Engineer: The target is an Acb2/Tad1 hairpin domain-containing protein from Actinomycetes: MDEADVIRRFTFHPADTKERRQAHEDIRSACLELGLMLHNELPAGAEKQSAMFRLEEVMFWANAAIARQPKEVTS
The starting antibody Fv is: VH: EVQLQQSGAELVKPGASVKISCKASGYTFTSFAINWVKQSRGKSLEWIGYILGLLDYANYNQRFKGKATLTVDKSSSTAYIQLNSLTSEDSAVYYCARQNYDKDGPFDYWGQGTSVTVSS VL: DIVMTQTTSSLSASLGDRVTISCRASQDIENYLNWYQQKPDGTVKLLLYYSDNLFSGVPSRFSGSGSGTDYSLTISNLEPEDIATYYCQQVKNTPFTFGGGTKLEIK

Backbone model:
């Protein structure tokens, strides 16, 4: 019974509530601030590059999780 | 509407400290950095530093390290600059400005400026 | 530090004129260049960002151009409210730096 789940995963989900828009903005802001701190504080090298890449992935997956939420509570 | 409201003018003696406030309204405070800018009379604008609203992380122009300390109070959406060990060279107008990362980093809204006069 | 140079410190023009204010960076700033207007009362407003993007609410008589190290602000059809000092700023890298300013006077 995953047809509805497949539909939701591959359907466009704009931020259609104030709460959802705020959640995306909060995630972006947190990741940006951490990115700036890491950029300024970490020594140059492969580890810094890996950290920045992983942070981008964190932002991507966090936003995807928010976008896939149903509008109302269901089980 | 976005607004940055700064505290009033300061007249102080050499050696003292001052703390200037910048109260933000009309936007989500933690989504934007607050930058501080100095303008001495008849001179150009000089960047002091920025502070990140969520992490309280500050990045300073090297020329102002030790002179300026940037802080935020997230609960009141207010940024602060403290200037220590004042001399006549610190007499200037101090601006706060919001940095818009989504537009590639311009200072899109500015406070009205706070005049600091250090008298001997 | 990236040095921003506005070689013209003062400029006098008549109402209705078209003026161009130049700004040069000491190294390539990849269009991370903003323009600000400071009125005589000290009020500062963003005019243009990323070299040529007009900020919301700014009249279309303001335009920007340039790339690399050389940038300019053009004001067409000068109006009395355009009496101000104009600053360029780079945000490619910290410390963020401003040009020395160009004061525009109406004759």
């Amino acid at each position: 019974m995953d047809e509805a789940d497949v539909i939701r995963r591959f359907t466009f989900h704009p931020a259609d509530t104030k709460e959802r828009r705020q959640a995306h903005e909060d995630i972006r802001s947190a990741c940006l601030e951490l990115g700036l701190m890491l950029h300024n504080e970490l020594p140059a090298g492969a580890e810094k590059q890996s950290a920045m890449f992983r942070l981008e992935e964190v932002m991507f997956w966090a936003n995807a999780a928010i976008a896939r939420q149903p509008k109302e509570v269901t089980s | 509407e976005v607004q940055l409201q700064q505290s009033g003018a300061e007249l102080v003696k050499p050696g003292a400290s001052v703390k200037i406030s910048c109260k933000a309204s009309g936007y989500t405070f933690t989504s934007f950095a607050i930058n501080w800018v100095k303008q001495s009379r008849g001179k150009s604008l000089e960047w002091i530093g920025y502070i990140l609203g969520l992490l309280d992380y500050a990045n300073y122009n090297q020329r102002f390290k030790g002179k300026a300390t940037l802080t935020v109070d997230k609960s009141s959406s207010t940024a602060y600059i403290q200037l220590n060990s004042l001399t006549s060279e610190d007499s200037a107008v101090y601006y706060c400005a919001r940095q818009n990362y989504d537009k590639d980093g311009p200072f899109d809204y500015w406070g009205q400026g706070t005049s600091v006069t250090v008298s001997s | 530090d990236i040095v921003m140079t506005q070689t013209t410190s003062s400029l006098s023009a008549s109402l209705g004129d078209r003026v161009t204010i130049s700004c040069r960076a000491s190294q390539d700033i990849e269009n991370y260049l903003n323009w600000y207007q400071q009125k005589p009362d000290g009020t500062v407003k963003l005019l243009l960002y990323y070299s040529d993007n007009l900020f919301s609410g700014v009249p279309s008589r303001f335009s920007g151009s340039g790339s690399g190290t050389d940038y300019s602000l053009t004001i067409s059809n000068l109006e009395p409210e355009d009496i101000a000092t104009y600053y360029c700023q780079q945000v490619k890298n910290t410390p963020f730096t401003f040009g020395g300013g160009t004061k525009l006077e109406i004759k």
Where do they meet?

Analyst: On a helical, largely acidic stretch of the target. Heavy-chain CDR-H2 gathers around target Glu33, hydrogen bonding to it through the backbone and covering nearby hydrophobic residues. CDR-H1 and CDR-H3 add contacts, while no light-chain contact appears. Numbering is sequential along each chain. All structures and outcomes here are computed predictions, not measurements.

Engineer: How does heavy-chain S31R change binding?

Analyst: It boosts predicted binding and becomes the working design. In CDR-H1, serine hydrogen bonds to target Ser29. Arginine lies against target Glu25 and Ser29 and forms salt bridges with Glu25 and Asp26, so its reach and positive charge probably suit this acidic patch.

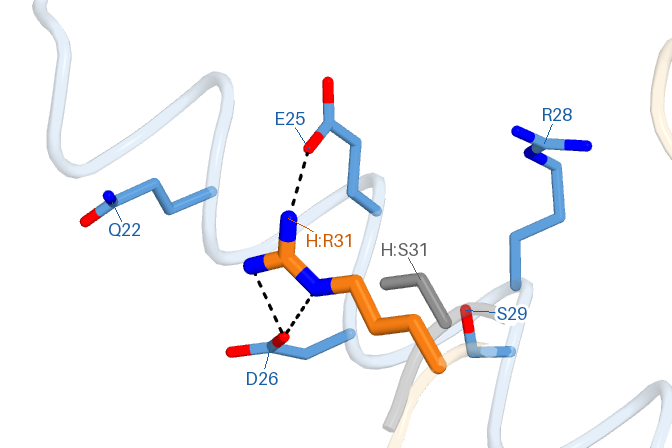
Heavy-chain S31R, with the old side chain gray, the new one orange, and target residues including Glu25, Asp26 and Ser29 blue. These views use one predicted model apiece and draw its polar contacts as dashes; the text goes by what most predictions agree on, which may be fewer bonds.

Engineer: True or false: heavy-chain Y50W+L55I+Y57I would favor binding.

Analyst: False; it is predicted to disfavor binding strongly. In the working design's CDR-H2, Tyr50 hydrogen bonds to target Asn40, Leu55 covers target Glu33 and Leu34, and Tyr57 meets target Met37 and hydrogen bonds to Glu41. Both tyrosine hydroxyls disappear, but the mutant cannot be placed reliably, and no single mutation can be blamed.

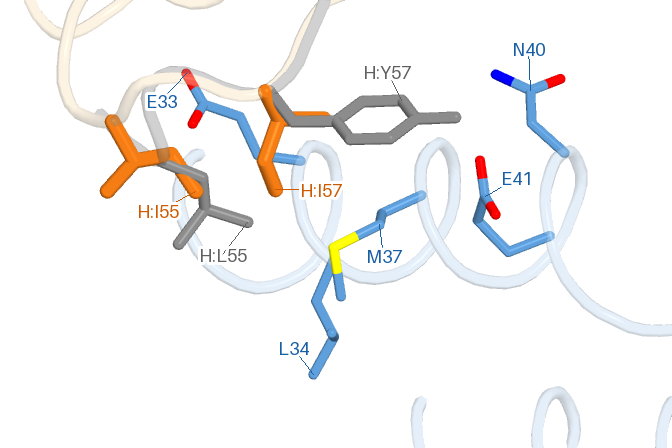
Heavy-chain L55I and Y57I overlaid on the earlier pose, near target Glu33, Leu34, Met37 and Glu41.

Engineer: Does heavy-chain L55E tighten or loosen the modelled complex?

Analyst: It loosens it greatly, leaving no dependable pose. Glutamate would put a negative charge beside target Glu33 and remove hydrophobic cover from Leu34, which plausibly explains the loss.

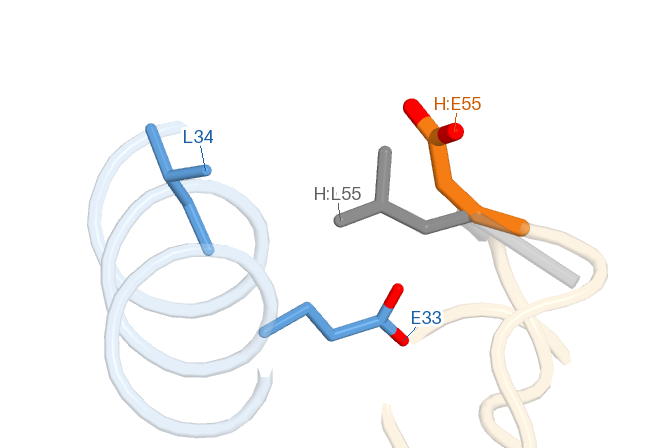
Heavy-chain L55E overlaid on the earlier pose, beside target Glu33 and Leu34.

Engineer: In what direction, if any, would heavy-chain R31N+F32H+L52Q move binding?

Analyst: Sharply downward in the prediction, with the binding geometry uncertain. The mutant gives up Arg31's charge and puts a polar side chain where Leu52 rests on target Glu33 and Leu36. Heavy-chain Phe32 has no consistent target contact to lose. The individual effects cannot be separated.

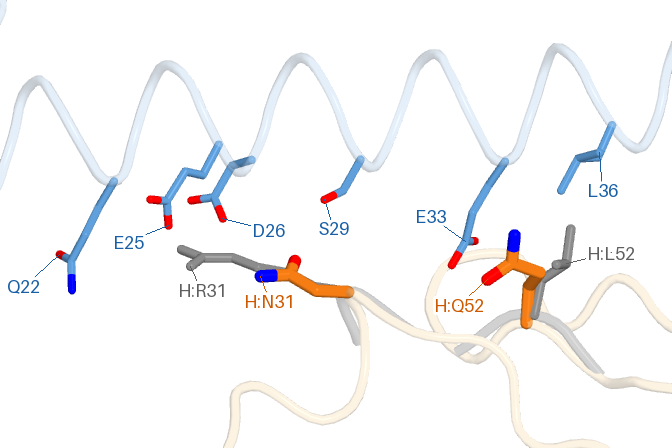
Heavy-chain R31N and L52Q overlaid on the earlier pose, near target Glu25, Asp26, Glu33 and Leu36.

Engineer: What does heavy-chain L52Y do to binding?

Analyst: It erodes predicted binding. Leucine fits against target Glu33 and Leu36, where a tyrosine ring may be too bulky, though without a trustworthy pose that remains a guess.

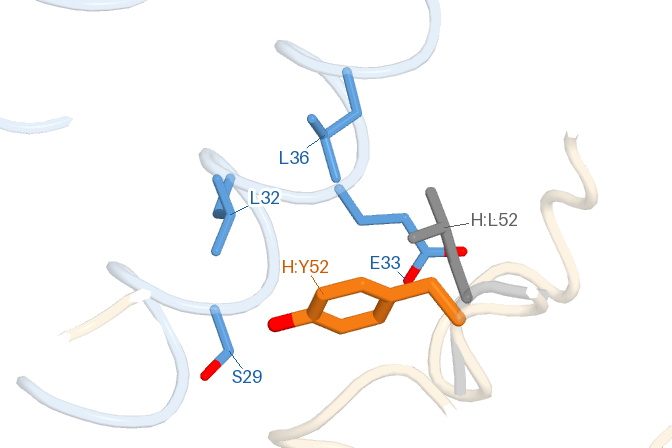
Heavy-chain L52Y with target Ser29, Leu32, Glu33 and Leu36.

Engineer: True or false: heavy-chain G53R would favor binding.

Analyst: False; predicted binding is about the same, so glycine stays. Arginine keeps this CDR-H2 position's backbone hydrogen bond to target Glu33 but forms no salt bridge. Heavy-chain Leu54 gains packing against target Glu33, and Leu55 against target Met37, without evident benefit.

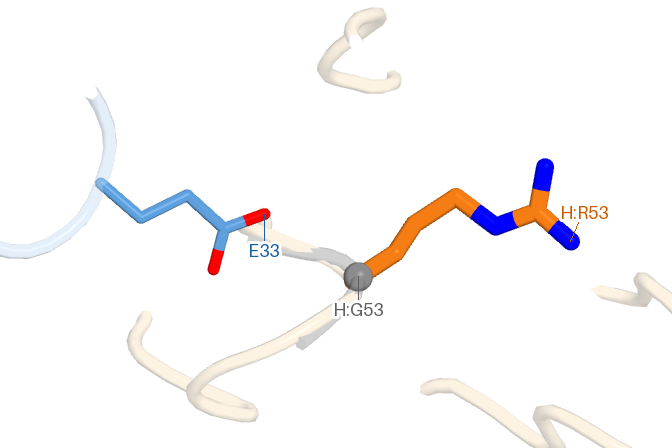
Heavy-chain G53R beside target Glu33.

Engineer: Is the modelled complex tighter or looser with heavy-chain D102Y?

Analyst: Neither, and the mutation is not kept. In CDR-H3, aspartate forms a salt bridge with target Arg28. Tyrosine rests against that arginine instead, apparently an even trade.

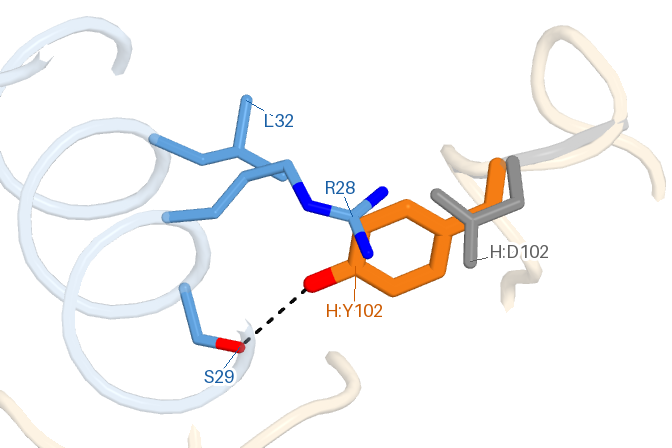
Heavy-chain D102Y with target Arg28, Ser29 and Leu32.

Engineer: Which way, if any, does heavy-chain G53P move binding?

Analyst: Upward in the prediction, so it joins S31R in the working design. Proline has no backbone NH, loses the hydrogen bond to target Glu33, and only grazes that residue. Heavy-chain Leu54 now presses against target Ser29 and Glu33, and Leu55 against target Met37, while Arg31 leaves target Ser29. G53R gains much of the same packing without improving, so proline may help by stiffening the loop in a suitable shape.

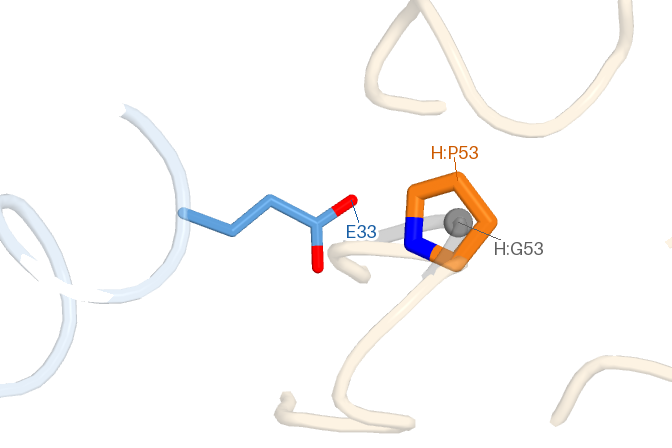
Heavy-chain G53P beside target Glu33.

Engineer: How does heavy-chain L54I affect binding?

Analyst: It erodes predicted binding severely, and no reliable pose emerges. Leucine covers target Ser29, Ala30 and Glu33, with a backbone hydrogen bond to Glu33. Isoleucine branches closer to the backbone, but the contacts do not explain so large a loss.

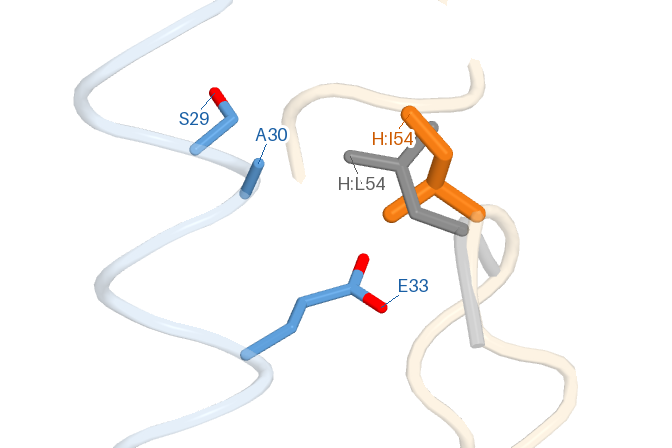
Heavy-chain L54I overlaid on the earlier pose, near target Ser29, Ala30 and Glu33.

Engineer: True or false: heavy-chain Y50F would favor binding.

Analyst: False; it is expected to disfavor binding. Removing the hydroxyl removes the hydrogen bond to target Asn40, and phenylalanine finds no lasting contact. Heavy-chain Tyr57 picks up a hydrogen bond to Asn40, which seemingly does not compensate.

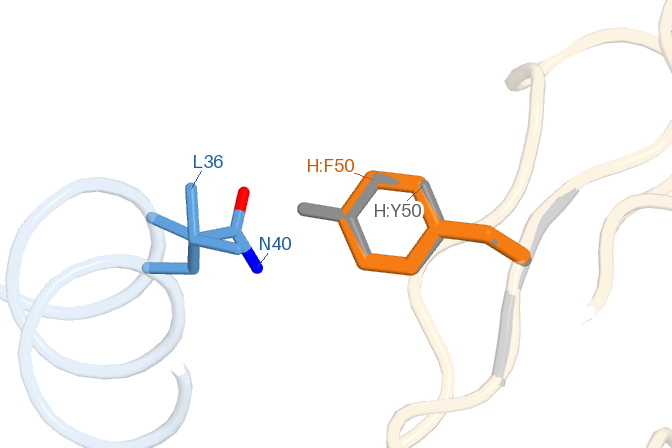
Heavy-chain Y50F with target Leu36 and Asn40.

Engineer: With Pro53 in the working design, does heavy-chain D102Y tighten or loosen the complex?

Analyst: Neither; modelled binding is essentially unchanged. Packing again replaces the salt bridge to target Arg28, and aspartate stays.

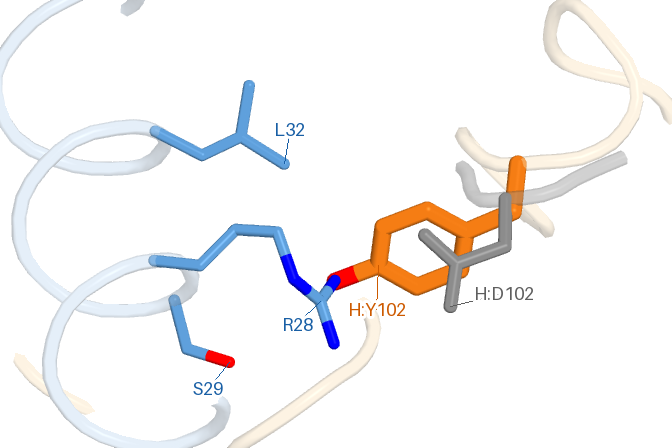
Heavy-chain D102Y near target Arg28, Ser29 and Leu32.

Engineer: In what direction, if any, would heavy-chain D102L move binding?

Analyst: Predicted binding stays put, as does the working design. Leucine also trades the salt bridge for packing against target Arg28, suggesting that a negative charge is optional here.

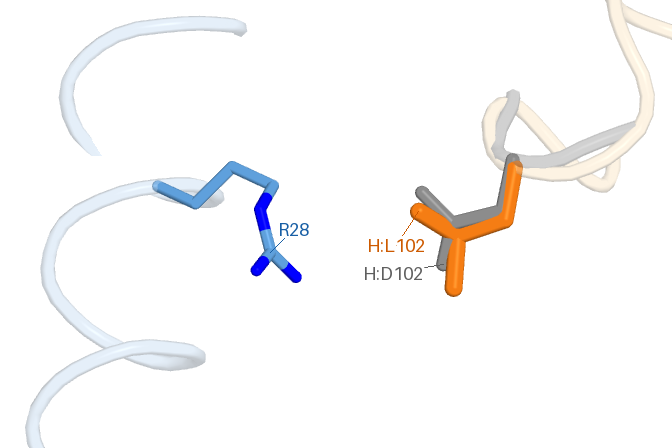
Heavy-chain D102L beside target Arg28.

Engineer: Briefly, how does heavy-chain R31M change binding?

Analyst: It weakens predicted binding. In the working design, arginine lies along target Glu25 and forms a salt bridge with Asp26. Methionine touches target Glu25 and Ser29 but cannot pair with the acid, so charge probably matters beyond length alone.

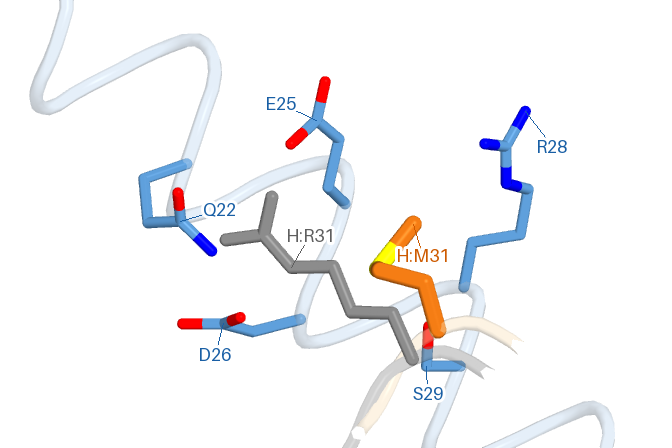
Heavy-chain R31M with target Glu25, Asp26 and Ser29.

Engineer: True or false: heavy-chain L52T would favor binding.

Analyst: False; predicted binding falls. Threonine keeps contact with target Glu33 and hydrogen bonds to it, and heavy-chain Tyr57 gains a hydrogen bond to target Asn40. But contact with target Leu36 disappears. Together with L52Y, this suggests that the spot suits a medium-sized hydrophobic side chain.

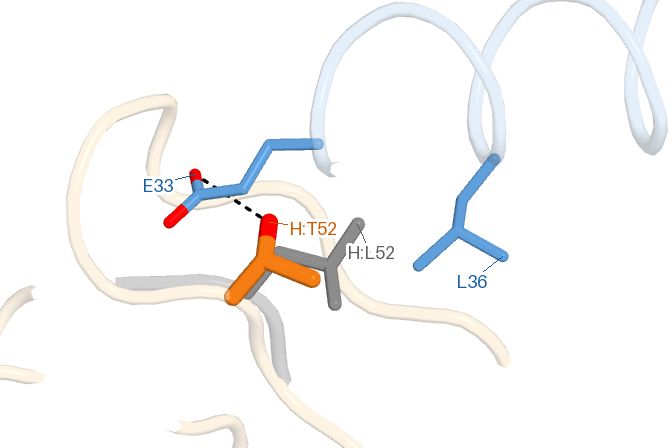
Heavy-chain L52T with target Glu33 and Leu36.

Engineer: Does heavy-chain L54I+N59W+D102L tighten or loosen the modelled complex?

Analyst: It tightens it, and all three mutations enter the working design. Ile54 keeps leucine's contacts with target Ser29, Ala30 and Glu33, including the backbone hydrogen bond. In CDR-H2, Trp59 lies against target Asn40, which asparagine only brushes. Leu102 replaces the salt bridge to target Arg28 with packing.

Tryptophan's broad surface may help, but N59W never appears alone, so the credit belongs to the combination. By itself, L54I is predicted to be very harmful and D102L neutral, and the contacts do not show why isoleucine is tolerated here.

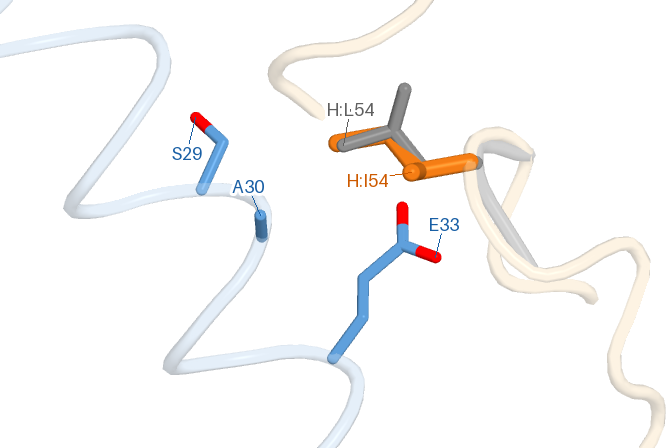
Heavy-chain L54I with target Ser29, Ala30 and Glu33.

Engineer: Which design comes out best overall?

Analyst: The one carrying heavy-chain S31R+G53P+L54I+N59W+D102L: VH: EVQLQQSGAELVKPGASVKISCKASGYTFTRFAINWVKQSRGKSLEWIGYILPILDYAWYNQRFKGKATLTVDKSSSTAYIQLNSLTSEDSAVYYCARQNYLKDGPFDYWGQGTSVTVSS VL: DIVMTQTTSSLSASLGDRVTISCRASQDIENYLNWYQQKPDGTVKLLLYYSDNLFSGVPSRFSGSGSGTDYSLTISNLEPEDIATYYCQQVKNTPFTFGGGTKLEIK
It is predicted to bind far better than the starting design, with moderate confidence in the modelled interface.

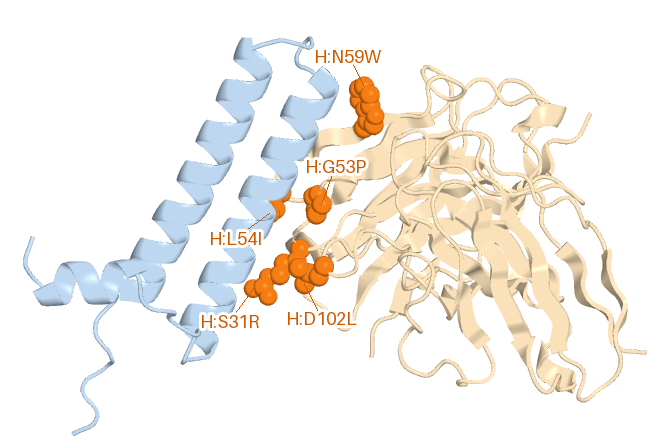
The whole final complex, with the target pale blue, the binder pale orange, and side chains that differ from the start as orange spheres.

Engineer: What does this target want from a binder?

Analyst: The predictions favor a heavy-chain interface with a hydrophobic middle and polar edges. In the middle, Leu52, Ile54 and Leu55 cover the helix around target Glu33, which hydrogen bonds to the backbone of the latter two. Heavy-chain Pro53 may hold that loop in shape, while Tyr101, never varied, covers target Leu32 and Leu36.

At one edge, they favor a long, positive side chain: heavy-chain Arg31 pairs with target Asp26 and hydrogen bonds to the backbone of target Gln22. At the other, they favor aromatics, with heavy-chain Tyr50 hydrogen bonding to target Asn40, Trp59 packed alongside, and Tyr57 meeting target Met37 and Glu41. Heavy-chain position 102 accepts aspartate, tyrosine or leucine.

On the heavy chain, the predictions argue against an acid at 55, a bulky ring or small polar residue at 52, and losing the charge at 31 or the hydroxyl at 50. They support isoleucine at 54 only in the company of N59W+D102L.